# Side-chain edits in a minibinder against an Actinocorallia N-acetyltransferase

A site made of a β-strand, its flanking loops and a neighbouring helix poses a mixed chemical problem: a binder has to satisfy backbone hydrogen-bonding groups, cover nonpolar side chains and accommodate charged ones within a small area. The target here was a RimJ/RimL family protein N-acetyltransferase from Actinocorallia. All structures and all gains or losses in binding were computational predictions, and none was checked by experiment.

Target sequence: MRGVDPIEHTEITAGLWHLRPPREAEAGDLLALAEDPDTVRWSPPLPSTEEGAAAWVRTQAEWDGRVTFSILESSTERWAGHVTVTGLEGPEPVVLCRVAPWARGRGAATTAVRCLSGWVTAILGTPRLTLVHAPADLAACHVATKTGYPLTSTTPTTHLHARTP

Starting minibinder, 78 residues: MKIIEGIIKFSDGKKIKMKFPADASYEEKLEKIKEEVAEQVKDEEEKKELEAKFFEEFIVTITRKGGKLEIIVSEKER

Folding the sequences together gives this model.
Amino acid sequence: MRGVDPIEHTEITAGLWHLRPPREAEAGDLLALAEDPDTVRWSPPLPSTEEGAAAWVRTQAEWDGRVTFSILESSTERWAGHVTVTGLEGPEPVVLCRVAPWARGRGAATTAVRCLSGWVTAILGTPRLTLVHAPADLAACHVATKTGYPLTSTTPTTHLHARTP
Amino acid sequence: MKIIEGIIKFSDGKKIKMKFPADASYEEKLEKIKEEVAEQVKDEEEKKELEAKFFEEFIVTITRKGGKLEIIVSEKER
């Protein structure tokens, strides 16, 4: 076994939404999301080539200081986006969630962030999780508020929300 | 057929041991978990209601660890 993998793969089923490790077949879905104007506007860049997307998916399935779940609609297994926490070795891990256009407004982000947050806290004992967004990204602000990430600081370009156990 | 052991943990500290075929799909595991949880309910009407609404009311987390399954069943928050 290659080194110590501190974080075992996990699947979470929460009603309409299912979370599991990313799979290579999702590279096409990732490329489509990378071209979505709202995704580009509000979130960090995603790979824009087939090779880059495939590599990204493989890397995101390797859980160590970063954990990524693919979000699926439970009934159809249709890829709805992903939720990631990075920086688990550090003092302020960051949560990021991207939802595909077809799945927006259906509770996917709120469910995914809530499930990830609860799981990380329960399994890893991480003391503080953060979520950052541009001030104008009202959808991200709503998700943070609903999932227990109150606003803790602001700058002209950034709102930071933090959840403590 | 090989068997994999699992333990279901609830938020109130209750634990239920169960077994799965080692090659069971994720959906098969979910169904068996639902059935095992439902068997803890003595009243037949309550049991049927729980089975009908199980995935609407509960969050199920499955982690494969050390050749066993760790399963957490928790109620959705309100």

In the starting model, the binder's third strand paired with a target strand, with backbone hydrogen bonds from V60 to target T13 and from I62 to target E11. Its first helix rested against the same segment. Each candidate was made from the best design so far, called the parent sequence. Residues belong to the binder unless marked as the target's.

## K65I

K65, in the third strand, lay against target E8. With isoleucine in its place, the candidate was predicted to bind worse, and the edit was dropped. I65 still touched target E8, so the cost may have come from removing a positive charge beside an acidic residue without gaining new contacts.

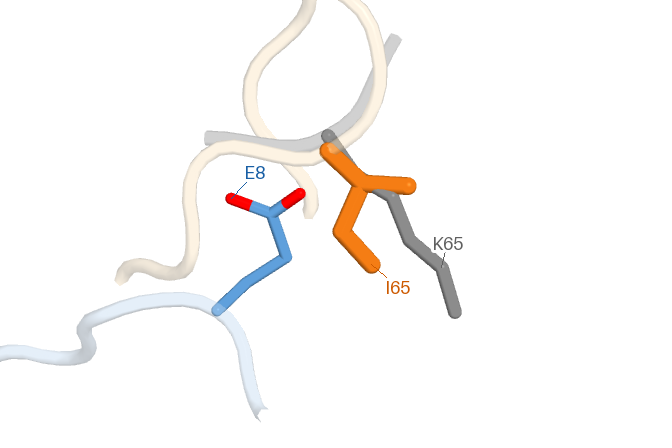
K65I beside target E8, with the old side chain in gray, the new one in orange and target residues in blue. Throughout, dashed lines are the polar contacts of just the one model drawn; the text counts only contacts that most of the models share.

## E27N+I62R

E27, in the first helix, sat near the like charge of target E77, while I62 paired through its backbone with target E11. Predicted affinity decreased sharply, and the starting design remained the parent sequence. The candidate could not be placed reliably on the target. Arginine may have disturbed the strand pairing, although neither edit was tested alone.

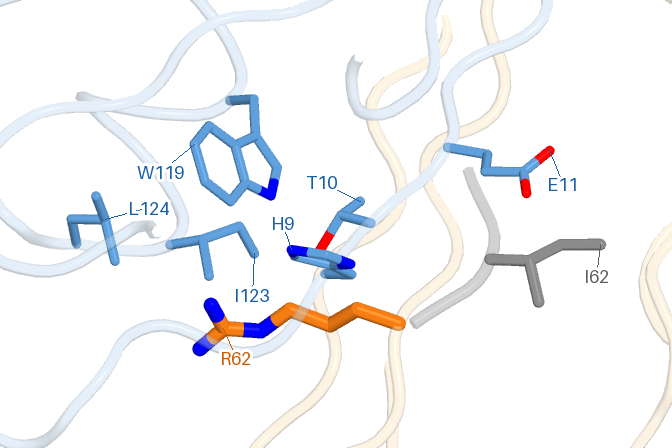
I62R with target H9, T10, E11, W119, I123 and L124.

## K76L

The loop residue K76 only grazed target G15. Leucine increased predicted affinity, and this candidate became the parent sequence. L76 lightly touched both target A14 and G15. A nonpolar side chain plausibly suited these small, uncharged residues better, though such faint contacts offered only a partial explanation.

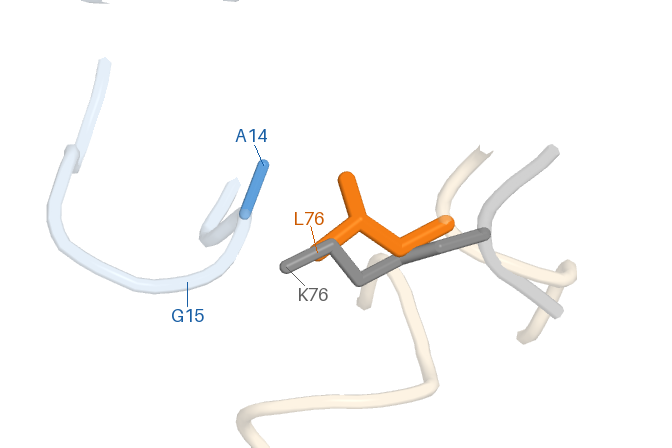
K76L beside target A14 and G15.

## K9H+Y26F+T61S

K9, in the first strand, had no lasting target contact. Y26, in the first helix, lay against target E11 and H18 and hydrogen-bonded to target T13, while T61, in the third strand, rested on target I12. The candidate was predicted to bind better, and all three edits were carried forward.

F26 traded the hydrogen bond for packing on target T13 and kept its other contacts. S61 still touched target I12, and H9 remained unengaged. Elsewhere, V60 gained packing on target T13, T63 a hydrogen bond to target W119, and R64 a backbone hydrogen bond with target E8. Slightly smaller side chains may have let the strand settle closer, but no single edit could be credited.

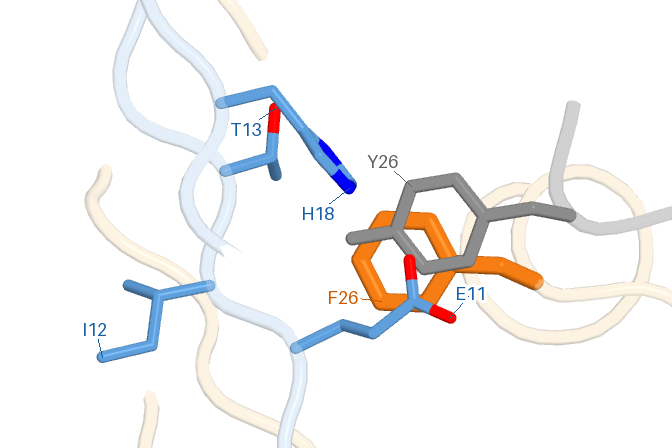
Y26F with target E11, I12, T13 and H18.

## S61A

S61 rested on target I12, and alanine removed only its hydroxyl. Predicted affinity decreased, so serine stayed. A61 kept the contact, but R64 lost its backbone hydrogen bond and salt bridge with target E8, and K65 lost its packing on target D5. The hydroxyl may have helped position the strand, although the contacts did not show how.

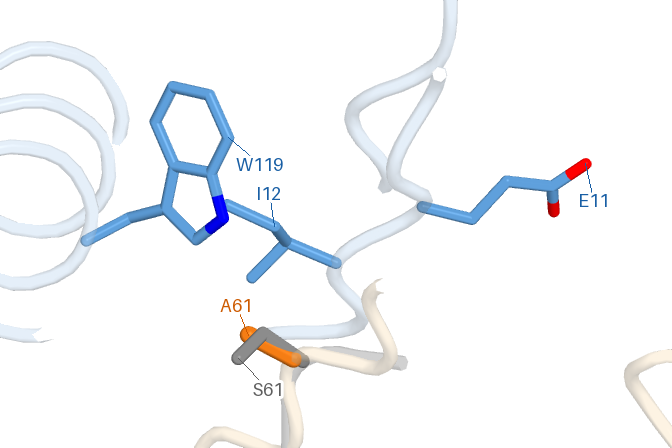
S61A with target E11, I12 and W119.

## S61D+L76A

In the parent sequence, S61 touched target I12 and L76 now lay against target A14. This candidate was predicted to bind far worse and was discarded. No dependable bound arrangement emerged. A carboxylate beside a nonpolar side chain could be costly to desolvate, and alanine could have forfeited the leucine's packing.

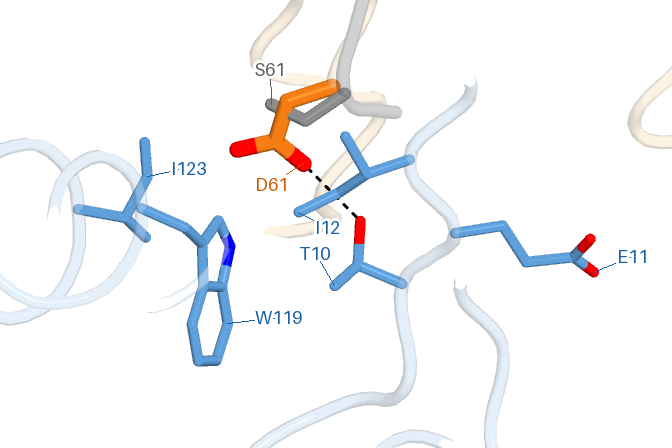
S61D with target T10, E11, I12, W119 and I123.

## I62N+L76D

These edits replaced I62, paired with target E11, and L76, which contacted target A14. A large decrease in predicted affinity followed, leaving the parent sequence unchanged. The binder's position was too uncertain to assign contacts. Asparagine favors strands less than isoleucine does, and aspartate put a charge at a nonpolar contact, so either could have contributed.

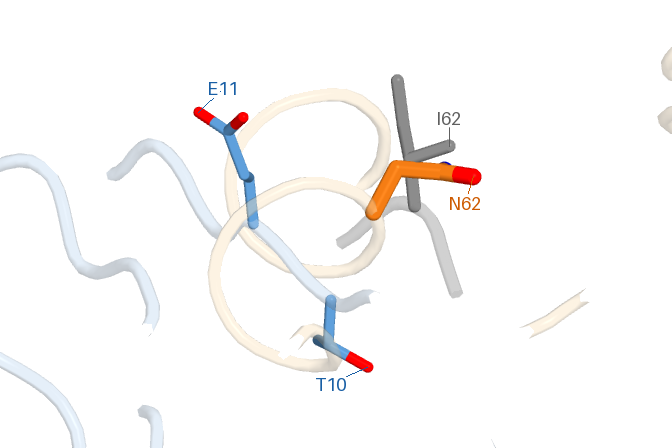
I62N, overlaid on the parent sequence's pose, with target T10 and E11.

## R64K

R64, in the third strand, made backbone hydrogen bonds with target E8 and H9, and also packed and formed a salt bridge with that glutamate. The lysine candidate was predicted to bind worse and was not kept. K64 merely brushed both residues, and K65 lost target D5, although T63 gained packing on target T10. Positive charge alone thus seemed insufficient, perhaps because arginine's broad guanidinium group held the carboxylate in a geometry compatible with backbone pairing.

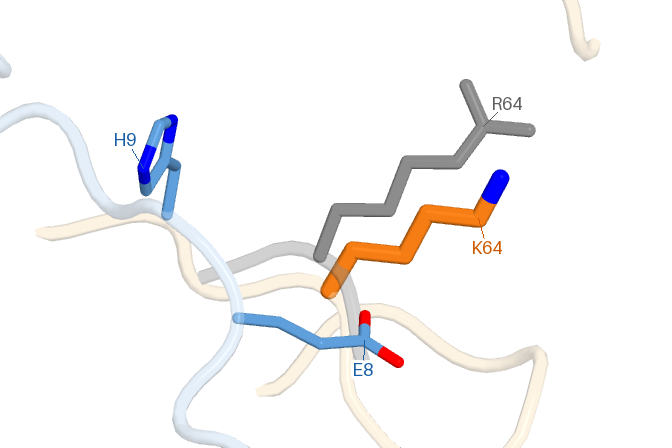
R64K beside target E8 and H9.

## F26R+I62Y+R64K

F26 covered target E11, T13 and H18, I62 paired with target E11, and R64 engaged target E8 and H9. Together the edits greatly decreased predicted affinity, and none was retained. R26 kept only target H18 of the ring's partners and formed a salt bridge with target E77. Y62 added packing and a hydrogen bond to target E11, while K64 hardly reached its partners. V60, T63 and K65 also lost contacts. The new polar interactions apparently could not offset these losses.

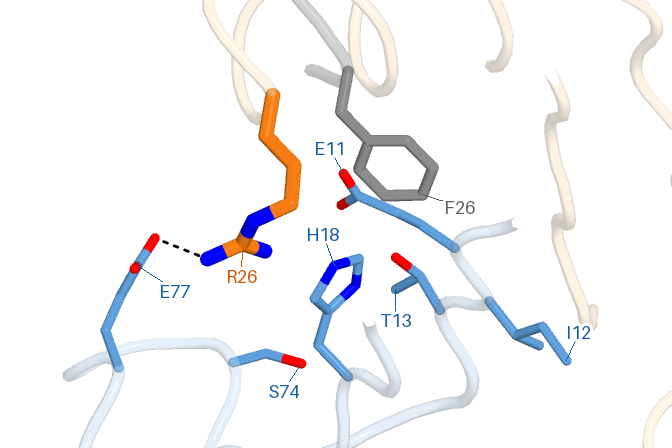
F26R with target E11, I12, T13, H18, S74 and E77.

## F26N+F55H

The F26 ring lay across target E11, T13 and H18, and F55, in the second helix, made a backbone hydrogen bond with target G15. The candidate was predicted to bind much worse and was set aside. H55 preserved the backbone bond, whereas N26 offered only a hydrogen bond to target T13. The contacts gained earlier by V60, T63 and R64 disappeared. Loss of the ring's packing was a likely cause, though F55H may have contributed.

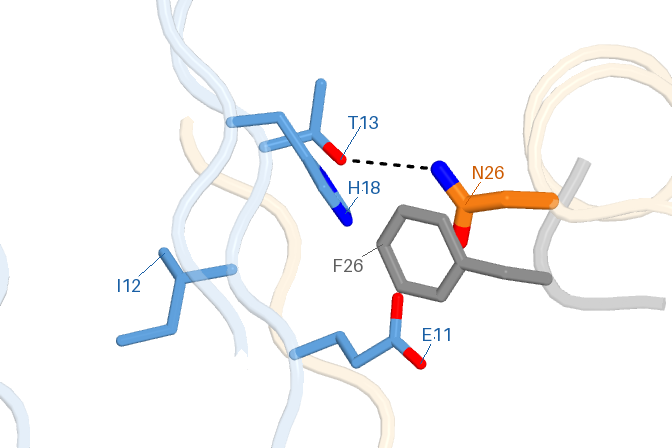
F26N with target E11, I12, T13 and H18.

## I59S+L76T

I59, in the third strand, rested on target A14 and C115, and L76 shared the alanine contact. Predicted affinity decreased steeply, and the parent sequence stood. S59 reached only target A14, and T76 made no persistent contact. Despite new contacts at I62 and T63, both F26 and V60 lost packing on target T13, and R64 lost its backbone bond with target E8. The short, polar side chains probably left this nonpolar patch poorly covered.

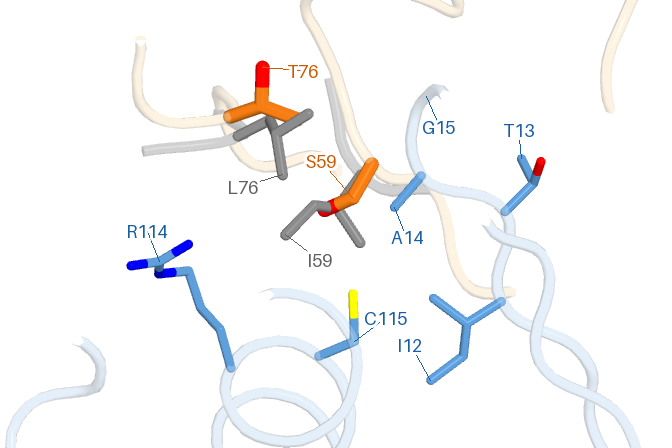
I59S+L76T with target I12, T13, A14, G15, R114 and C115.

## F26W+L30A+I72F

F26 contacted target E11, T13 and H18, its helix neighbour L30 touched target T13, and I72, in the fourth strand, met target I123. This combination was predicted to bind far worse and was rejected. W26 kept the ring's partners, F72 added target A122, and I62 and T63 gained contacts. However, A30 no longer reached the target, R64 lost its backbone pairing, and K65 left target D5. Redistributing bulk may have shifted the binder enough to loosen that end of the strand.

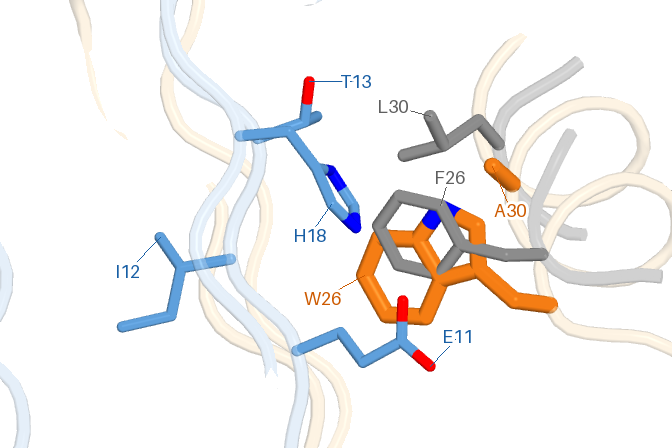
F26W+L30A with target E11, I12, T13 and H18.

## F58M+K65I

F58, in the third strand, skimmed target T13, A14 and G15, while K65 by now lay against target D5 and I7. Predicted affinity increased, and both edits entered the parent sequence. M58 made the same faint contacts, I65 spanned target D5, P6 and I7, and V60 lost its packing on target T13.

K65I alone had decreased predicted affinity when the residue faced target E8. Here, the target's proline and isoleucine may have offered it a more suitable nonpolar surface, but its effect could not be separated from that of F58M.

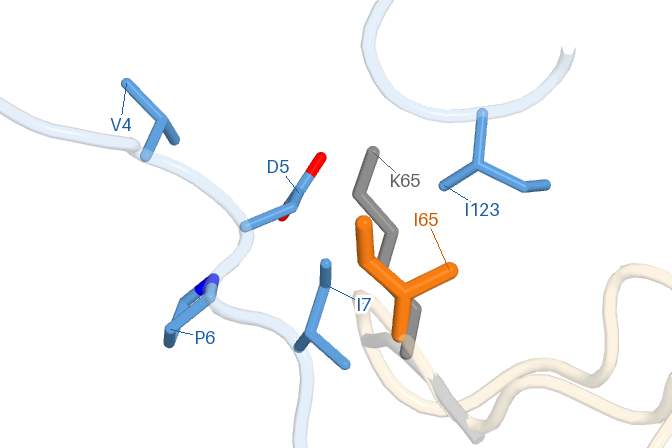
K65I with target V4, D5, P6, I7 and I123.

## E5D+S74E

Neither E5, in the first strand, nor S74, in the fourth, touched the target consistently. Predicted affinity was essentially unchanged, and the edits were not adopted. D5 remained unengaged, while E74 formed a salt bridge with target R114 and the E75 backbone hydrogen-bonded to the same arginine. These interactions may have only repaid the cost of displacing water.

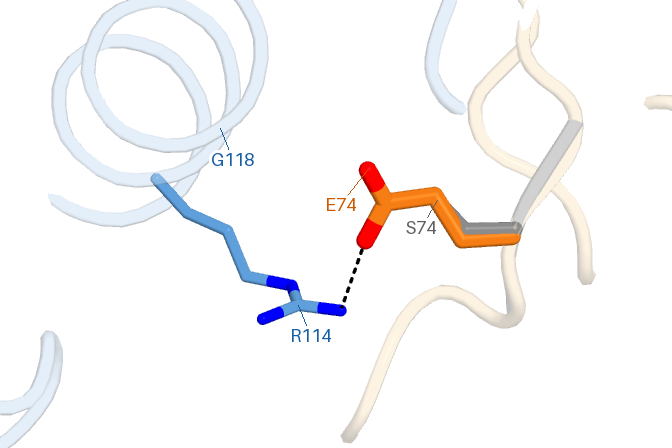
S74E beside target R114 and G118.

## K17P+I72L

K17, in the second strand, had no stable target contact, and I72 rested on target I123. The candidate was predicted to bind about as well as the parent sequence, which was retained. P17 stayed out of contact, and L72 reached target W119, A122 and I123. Binder E77 gained a salt bridge with target R114, but I65 lost target P6, so gains and losses may have balanced.

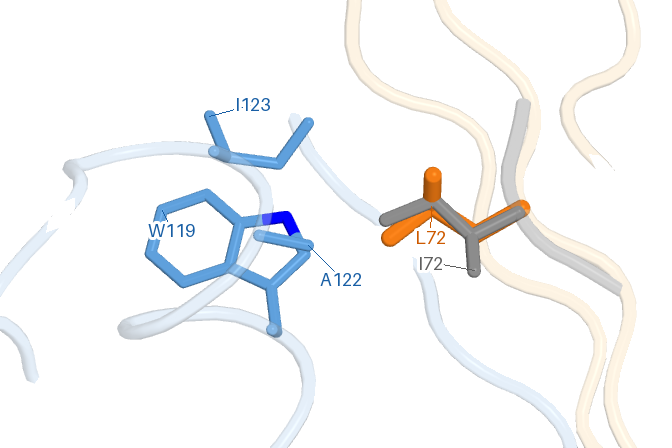
I72L with target W119, A122 and I123.

## K9H+Y26F+F58M+T61S+K65I+K76L

The best design overall was the F58M+K65I candidate, which also carried K76L and K9H+Y26F+T61S. It was predicted to bind far better than the starting design, and its interface was modelled with confidence.

Final sequence: MKIIEGIIHFSDGKKIKMKFPADASFEEKLEKIKEEVAEQVKDEEEKKELEAKFFEEMIVSITRIGGKLEIIVSELER

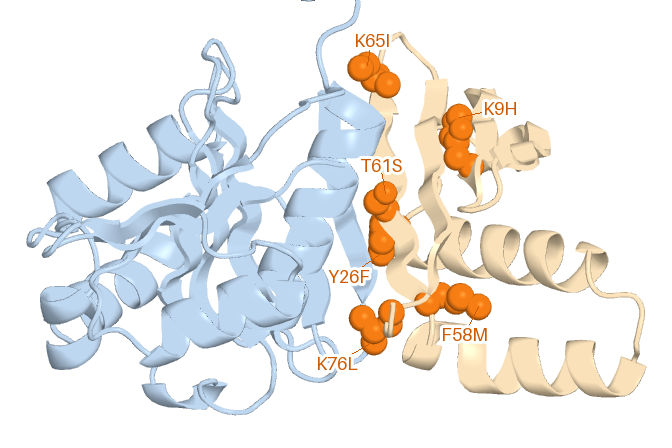
The whole final complex, with the target in pale blue, the binder in pale orange and side chains that differ from the start as orange spheres.

The predictions favored a binder strand whose backbone paired through V60, I62 and R64 with target T13, E11, H9 and E8, supported by the F55 backbone bond to target G15. Along that strand, single edits supported serine over alanine at 61 and arginine over lysine at 64. The best model also kept β-branched isoleucine at 62 and used T63 to hydrogen-bond with target T10 and W119.

Around the strand, the predictions favored nonpolar side chains: F26 and L30 over target T13, I59 at target C115, L76 at target A14, and isoleucine or leucine at 72 against target I123. Isoleucine at 65 was favored only alongside M58, where it faced the target loop from D5 to I7.

They argued against polar replacements at 26, 59, 62 and 76, aspartate at 61, and larger rings at 26 and 72 combined with a shortened residue 30, although this evidence came from combined edits. Extra salt bridges to target R114 brought no clear predicted gain, and added contacts never compensated in candidates that lost the backbone pairing at R64.